The site on the DNA gyrase inhibitor posed a mixed chemical problem: a binder had to cover aromatic and aliphatic side chains on a helix and a neighbouring strand while accommodating the charged and polar groups around them.

Target sequence: MNYEIKQEEKRTVAGFHLVGPWEQTVKKGFEQLMMWVDSKNIVPKEWVAVYYDNPDETPAEKLRCDTVVTVPGYFTLPENSEGVILTEITGGQYAVAVARVVGDDFAKPWYQFFNSLLQDSAYEMLPKPCFEVYLNNGAEDGYWDIEMYVAVQPKHH

Starting minibinder, 86 residues: MTVSEILAKLFNLVFNIAYGDEEVEVDFDEIEEAIDELEDEDIRNKLRELSEEAKEAQDDGTVDKKFLQDILRFVWWYYRQVAERQ

Here is the predicted structure of the unmutated complex.
Amino acid sequence: MNYEIKQEEKRTVAGFHLVGPWEQTVKKGFEQLMMWVDSKNIVPKEWVAVYYDNPDETPAEKLRCDTVVTVPGYFTLPENSEGVILTEITGGQYAVAVARVVGDDFAKPWYQFFNSLLQDSAYEMLPKPCFEVYLNNGAEDGYWDIEMYVAVQPKHH
Amino acid sequence: MTVSEILAKLFNLVFNIAYGDEEVEVDFDEIEEAIDELEDEDIRNKLRELSEEAKEAQDDGTVDKKFLQDILRFVWWYYRQVAERQ
């Protein structure tokens, strides 16, 4: 899988923090996020899912994710934004790959990306949250184009 | 062969078995020799377990996709150990 090493600025993000099995919470989180965005007339830059845990190390009921939109750094929450978080995705050096998802198999492109990163001779992965940016509306288009982000650093040799 | 190189070979094999993308074969005699040369006993033992399961997957020609997650769990655990030593 092709990827680029990029220096990313921090992202100011707003949305929902969810705890529970990701197959349930990510969908529910984006549904809540869409309702909030529409009701407050927010103009998001990006739609993002952030994954804070390893599913094999953390029981499913304790898995953490955020479903968020990227907003300007000056953004403040409107009145009546109950349950909405305003936080940041850390800046730094990331490996970034683009993939097309057909048939809702998001796991395959992530495994391809990790497989490629494990073989990289110059960079190693950092134990920081991974995230994905949605480039289109897959419900309308029949496929999802995503950008996948993994924090990295140069190998010491 | 480093821990990262061993993990990369095992993950690549298991990924291609699970998804059927490429034909990949791993020389497990080479992997086992590399594991035996590692100094950390806990790392050796965990890699032997992963290597043994990956070898079974290669022999069977099938694997549960959950095994990809098991390998990644060890990868993230290992990188946390390296980060904590810095």

Every structure and every verdict on binding here came from prediction, and none from measurement.

At the start, the binder's first and fourth helices covered target Tyr111, Phe114 and Leu118. The fourth also reached target Met125, Pro127 and an acidic loop carrying Asp56 and Glu57. Each variant introduced substitutions into the incumbent, the best binder design up to that point.

The first substitution, Tyr79Ala, removed a fourth-helix ring that lay against target Met125. The variant came out ahead in the prediction and became the incumbent. Alanine only grazed target Met125 and Pro127, so the gain may have come from shedding bulk where the helix approached the target.

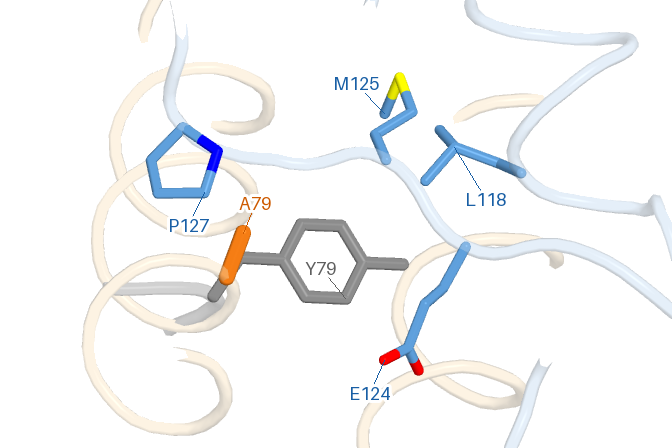
Tyr79Ala beside target Leu118, Glu124, Met125 and Pro127, with the old side chain gray, the new one orange and target residues blue. These views use one predicted model apiece and draw its polar contacts as dashes; the discussion ignores those that don't recur across predictions.

Ala8Ile+Asp70Gln+Arg73Pro changed an alanine touching target Leu118, an aspartate near the like charge of target Asp56, and an arginine lying along target Asp56 and Glu57. It scored far below the incumbent and could not be placed reliably on the target. Proline may have disrupted the fourth helix, though the three effects were inseparable.

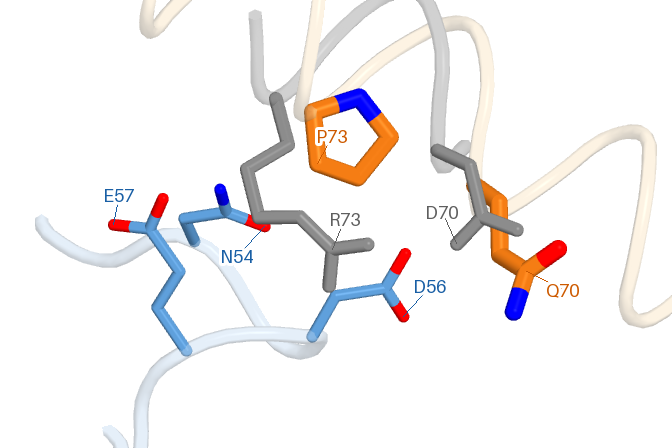
Arg73Pro and Asp70Gln with target Asn54, Asp56 and Glu57.

Glu25Thr altered a loop residue that had no persistent contact with the target. Predicted binding was essentially unchanged, and the incumbent stayed. Threonine likewise found no lasting partner.

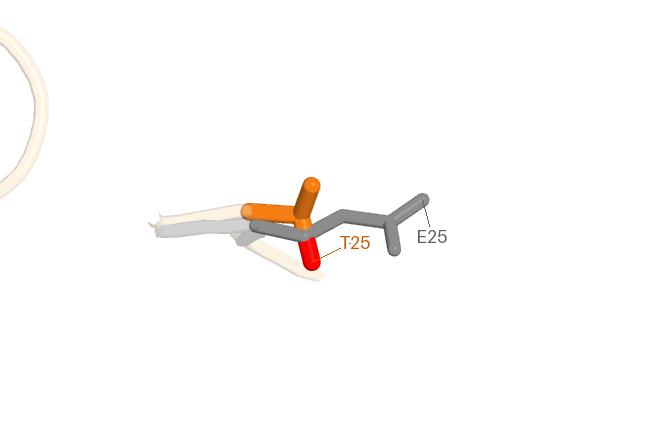
Glu25Thr, with no target residue near enough to draw.

Glu5Asp+Asp70Glu shortened an acid outside the interface and lengthened the one near target Asp56. The calculation favored the pair, and both were carried forward. Glu70 only brushed Asp56, while binder Phe11 and Trp76 gained contact with target Phe114 and Leu126, respectively. The longer side chain may have eased charge repulsion, but neither substitution was tested alone.

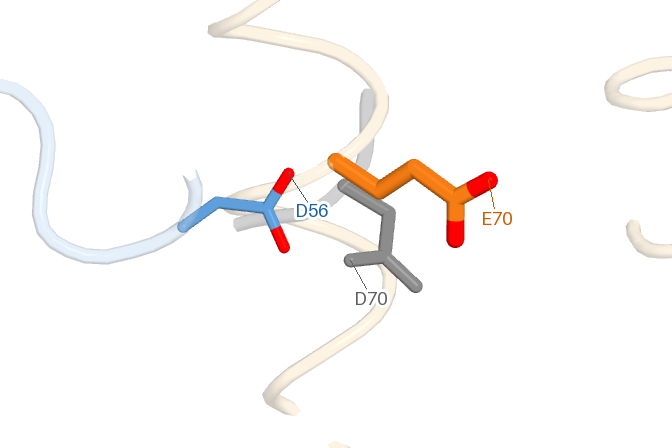
Asp70Glu beside target Asp56.

In Ser4Met+Phe15Tyr, the serine had no regular partner, and the phenylalanine rested on target Tyr111 and Gln112. The variant scored about level with the incumbent and was not kept. Met4 skimmed target Leu118, and Tyr15 retained the ring's contacts while adding target Asn115, suggesting room for a hydroxyl but little reward.

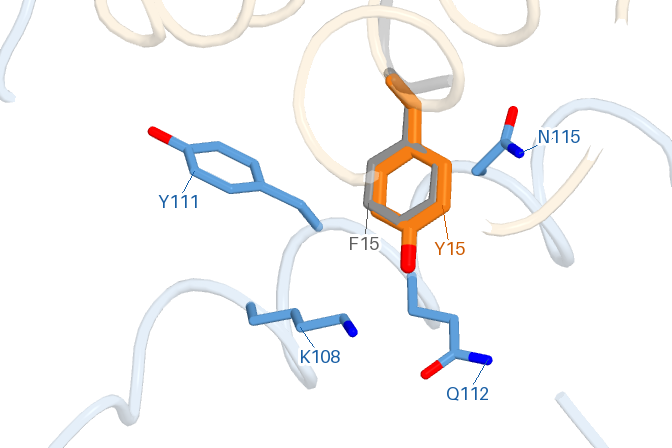
Phe15Tyr with target Lys108, Tyr111, Gln112 and Asn115.

Ala8Ile+Glu70Asp enlarged the alanine against target Leu118 and shortened the glutamate at the edge of target Asp56. Predicted binding was far weaker, with no dependable arrangement of the complex. Since earlier designs had accommodated Asp70, suspicion fell on isoleucine, whose branched side chain probably needed more space than position 8 offered.

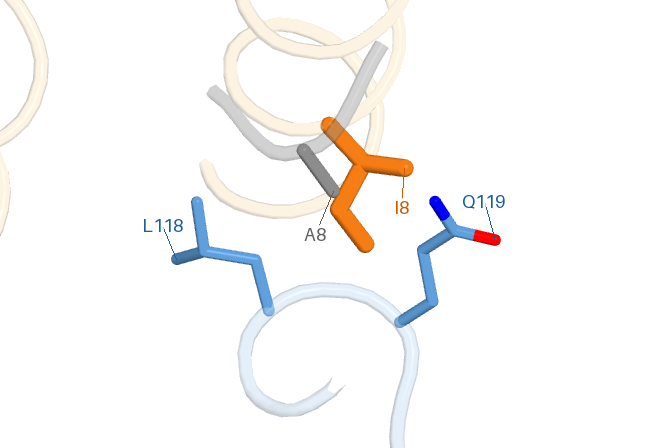
Ala8Ile beside target Leu118 and Gln119.

Gln69His replaced a fourth-helix glutamine that lay against target Tyr111 and hydrogen-bonded to it. The calculation strongly disfavored it. Histidine kept both interactions and reached target Asp56, but binder Arg73 lost its salt bridge to that aspartate. The rigid ring may have disturbed the fit against the acidic loop.

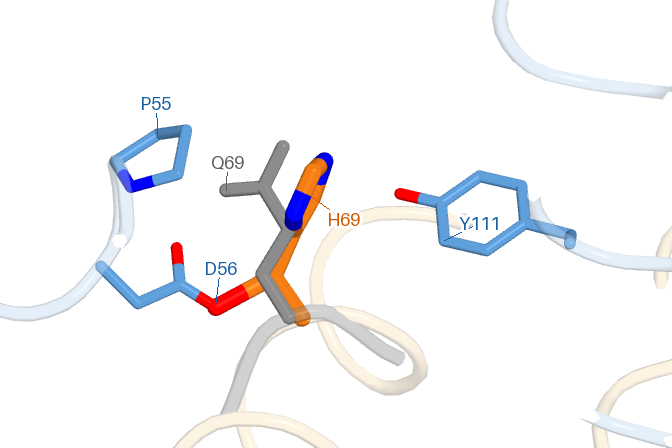
Gln69His with target Pro55, Asp56 and Tyr111.

Phe11Trp enlarged a first-helix ring nested among target Tyr111, Phe114, Asn115 and Leu118. It came out far behind in the prediction. No trustworthy placement emerged, so I could only infer that the indole was too large for this hollow.

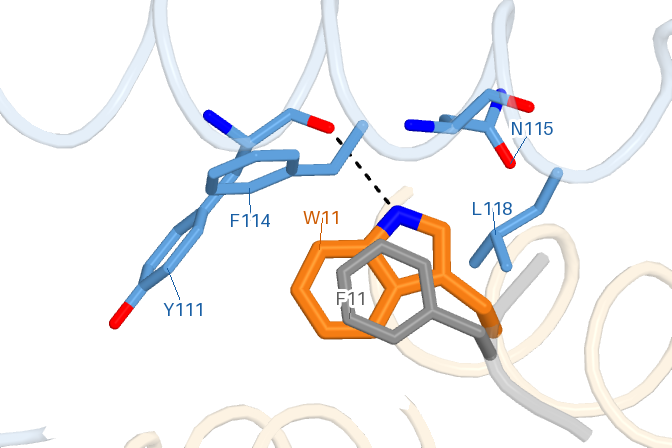
Phe11Trp among target Tyr111, Phe114, Asn115 and Leu118.

Asp21Glu+Glu25Thr+Val82Arg changed a loop aspartate paired with target Lys108, the uninvolved loop glutamate, and a fourth-helix valine just reaching target Glu124. The variant scored far above the incumbent and replaced it. Glu21 kept the salt bridge, while Arg82 formed another with Glu124 and hydrogen-bonded to the backbone of target Met125. Elsewhere, binder Ala8 met target Gln119, and binder Gln69 gained a backbone hydrogen bond with target Asn54 and contact with Pro55. Arginine's reach and charge offered the likeliest explanation, although this variant did not isolate it.

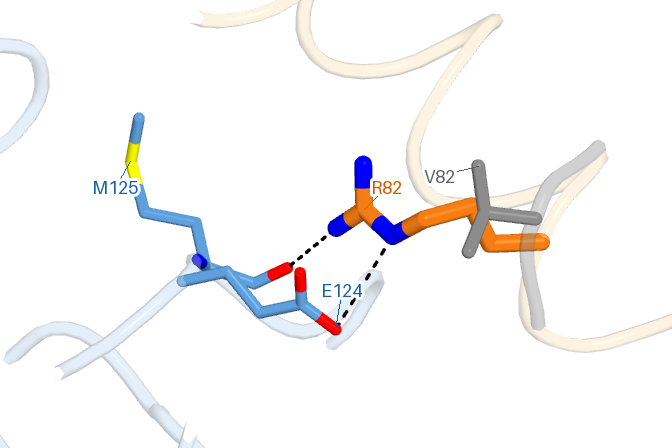
Val82Arg beside target Glu124 and Met125.

Arg82Phe exchanged that partner of target Glu124 and Met125 for an uncharged ring. Predicted binding fell sharply. Phenylalanine made no lasting contact, and binder Gln69 let go of target Asn54 and Pro55. This supported a role for arginine's polar interactions, which a phenyl ring could not supply.

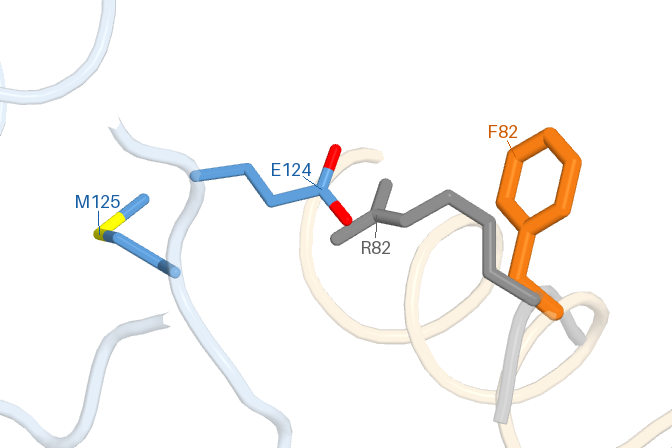
Arg82Phe beside target Glu124 and Met125.

Phe15Thr put a small polar residue in place of the ring on target Tyr111 and Gln112. It scored far below the incumbent. Threonine touched only target Asn115, so the cost probably lay in uncovering the surface beneath the ring.

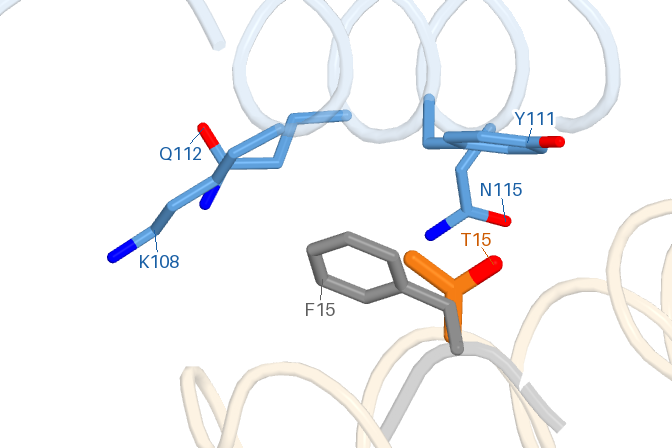
Phe15Thr with target Lys108, Tyr111, Gln112 and Asn115.

Asn12Ser+Phe15Leu changed the same ring along with an asparagine that held target Asn115 through packing and hydrogen bonds. The pair was expected to hurt binding greatly. Serine kept a hydrogen bond but lost the backbone bond and the packing, leucine traded target Gln112 for Asn115, and binder Tyr19 left target Tyr111. Either smaller side chain could have loosened the first helix's fit.

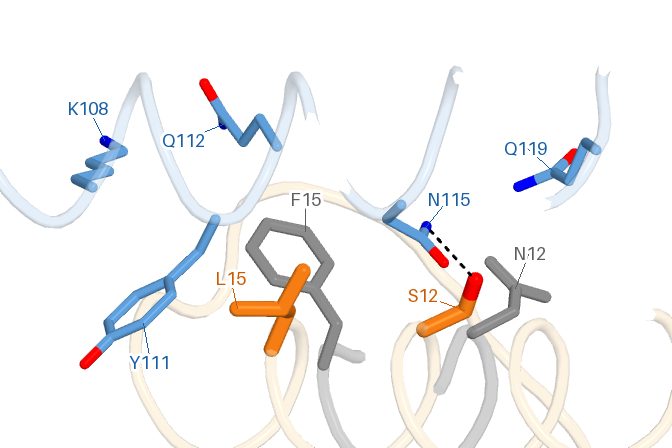
Phe15Leu and Asn12Ser with target Lys108, Tyr111, Gln112, Asn115 and Gln119.

Lys65Gln+Gln69Arg replaced a lysine grazing target Tyr111 and the glutamine linking target Asn54, Pro55 and Tyr111. The variant came out behind in the prediction. Gln65 had no stable partner, and Arg69 formed a salt bridge to target Asp56 as binder Arg73 lost its own. The new charge pairing apparently did not repay the loss of glutamine's hydrogen bonds.

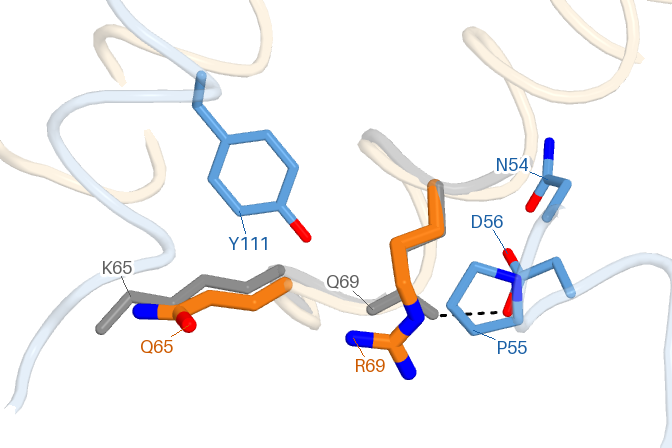
Gln69Arg and Lys65Gln with target Asn54, Pro55, Asp56 and Tyr111.

Phe11Ile set a branched aliphatic group where the ring had met target Tyr111, Phe114, Asn115 and Leu118. The calculation heavily disfavored it and left the binder's position uncertain. Taken with the tryptophan result, this suggested that the hollow selected for phenylalanine's size and shape as well as its hydrophobicity.

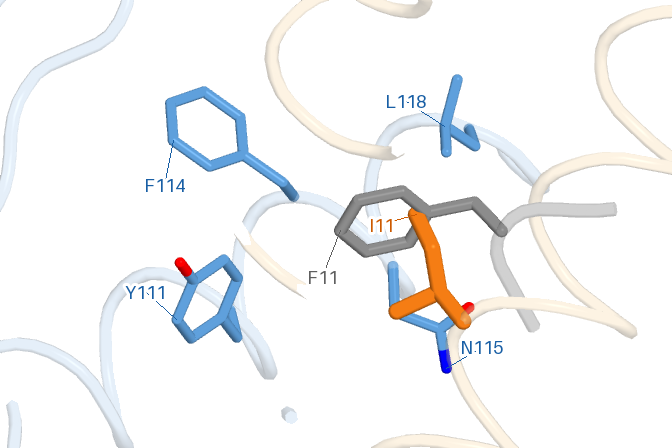
Phe11Ile among target Tyr111, Phe114, Asn115 and Leu118.

Thr25Glu+Ala79Leu+Arg82Val altered the free loop threonine, the alanine now against target Pro127, and the arginine engaging target Glu124 and Met125. Predicted binding was weaker. Leucine contacted Met125 and Pro127, while the other two new residues made no sustained contact. Both added bulk and the lost salt bridge may have mattered. The drop was milder than with Arg82Phe, so losing arginine perhaps explained only part of that earlier result.

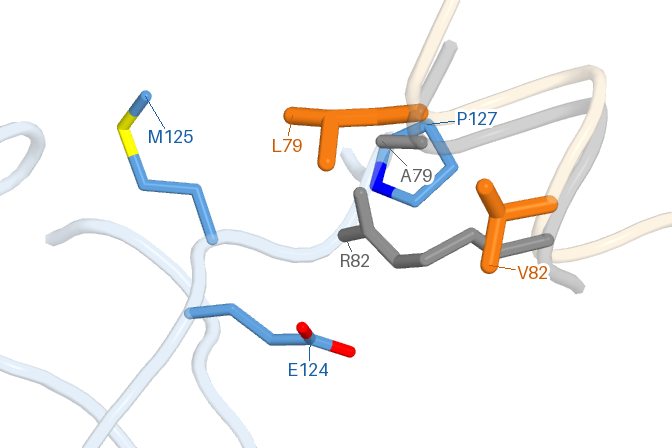
Ala79Leu and Arg82Val with target Glu124, Met125 and Pro127.

Ala79Arg replaced the methyl group on target Pro127 with a long cationic side chain. It finished far behind in the prediction. Arg79 made a salt bridge to target Glu124, but binder Arg82 lost its packing there and its hydrogen bond to the target Met125 backbone. The two arginines seemed to compete for one site.

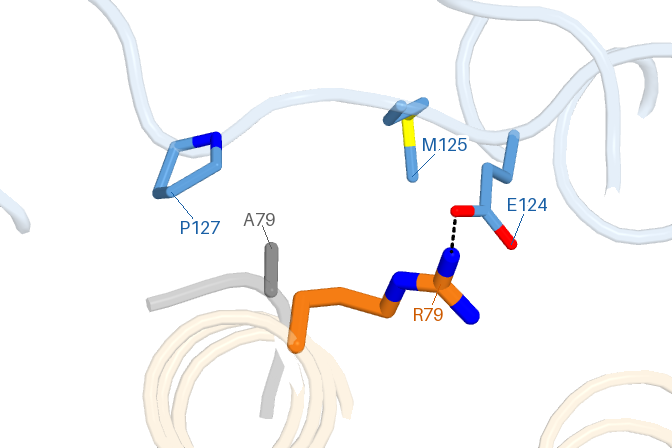
Ala79Arg with target Glu124, Met125 and Pro127.

Ile31Val+Ala79Leu trimmed a second-helix residue away from the interface and enlarged the alanine against target Pro127. The variant scored below the incumbent. Val31 stayed out of contact, and leucine again added target Met125, while binder Ala8 lost target Gln119 and binder Gln69 lost target Asn54 and Pro55. Bulk at position 79 may have shifted the binder, though an internal effect of valine remained possible.

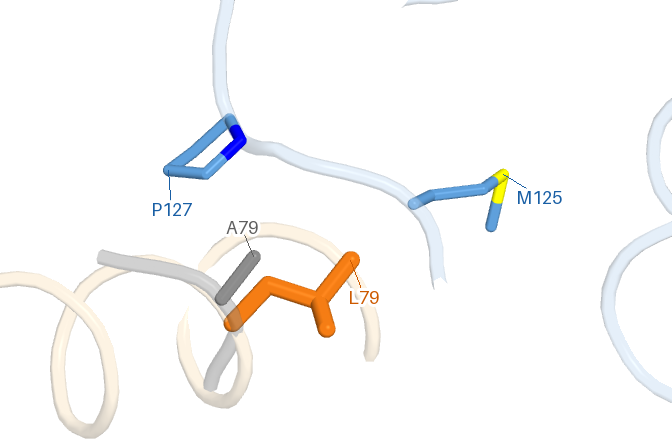
Ala79Leu beside target Met125 and Pro127.

Phe11Leu+Arg73Tyr+Arg82Lys changed the ring in the target's helical hollow, the arginine at target Asp56 and Glu57, and the arginine at target Glu124 and Met125. Predicted binding was much weaker, and the complex was too uncertain for its contacts to be read. With three contact regions altered together, no single substitution could be blamed.

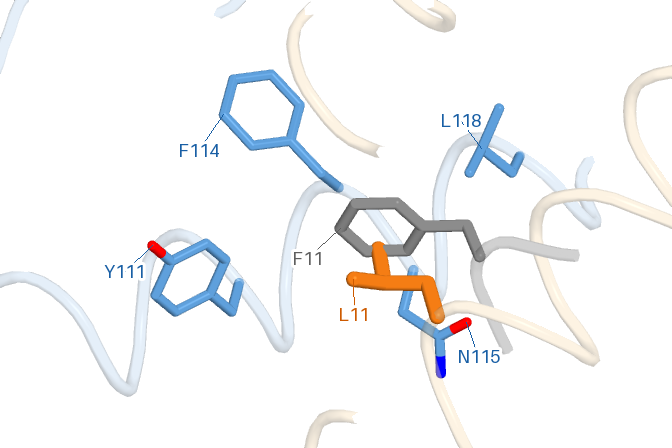
Phe11Leu among target Tyr111, Phe114, Asn115 and Leu118.

The best design overall carried Glu5Asp+Asp21Glu+Glu25Thr+Asp70Glu+Tyr79Ala+Val82Arg. It scored far above the starting design, and its interface was predicted with confidence.

Final sequence: MTVSDILAKLFNLVFNIAYGEEEVTVDFDEIEEAIDELEDEDIRNKLRELSEEAKEAQDDGTVDKKFLQEILRFVWWYARQRAERQ

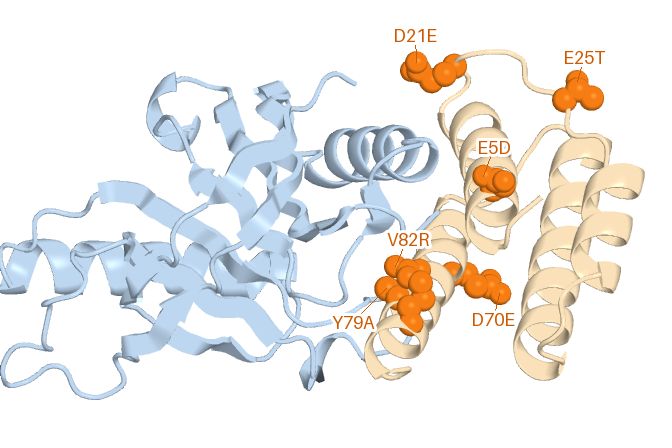
The final complex, with the target pale blue, the binder pale orange and side chains that differ from the start as orange spheres.

Against this target, the predictions favored a closely fitted hydrophobic centre with specific polar contacts around it. On the binder's first helix, that meant phenylalanine at 11, an aromatic ring at 15 over target Tyr111 and Gln112, and probably a small residue at 8 and asparagine at 12, though those two were changed only in combinations. Binder Tyr19, Leu68, Leu72, Val75 and Trp76 completed the modelled hydrophobic surface but were never varied.

At the edges, the favored design had an acid at binder position 21 facing target Lys108, glutamine at 69 between target Asn54 and Tyr111, and arginines at 73 and 82 facing target Asp56 and Glu124, with alanine at 79 allowing a close approach to target Pro127. Single substitutions supported the choices at 69, 79 and 82. The calculation disfavored reshaping Phe11, removing the ring at 15, replacing Gln69 and adding bulk at 79, as well as the combinations containing isoleucine at 8 or proline at 73. An added contact or salt bridge was not expected to help when it displaced interactions the binder already made.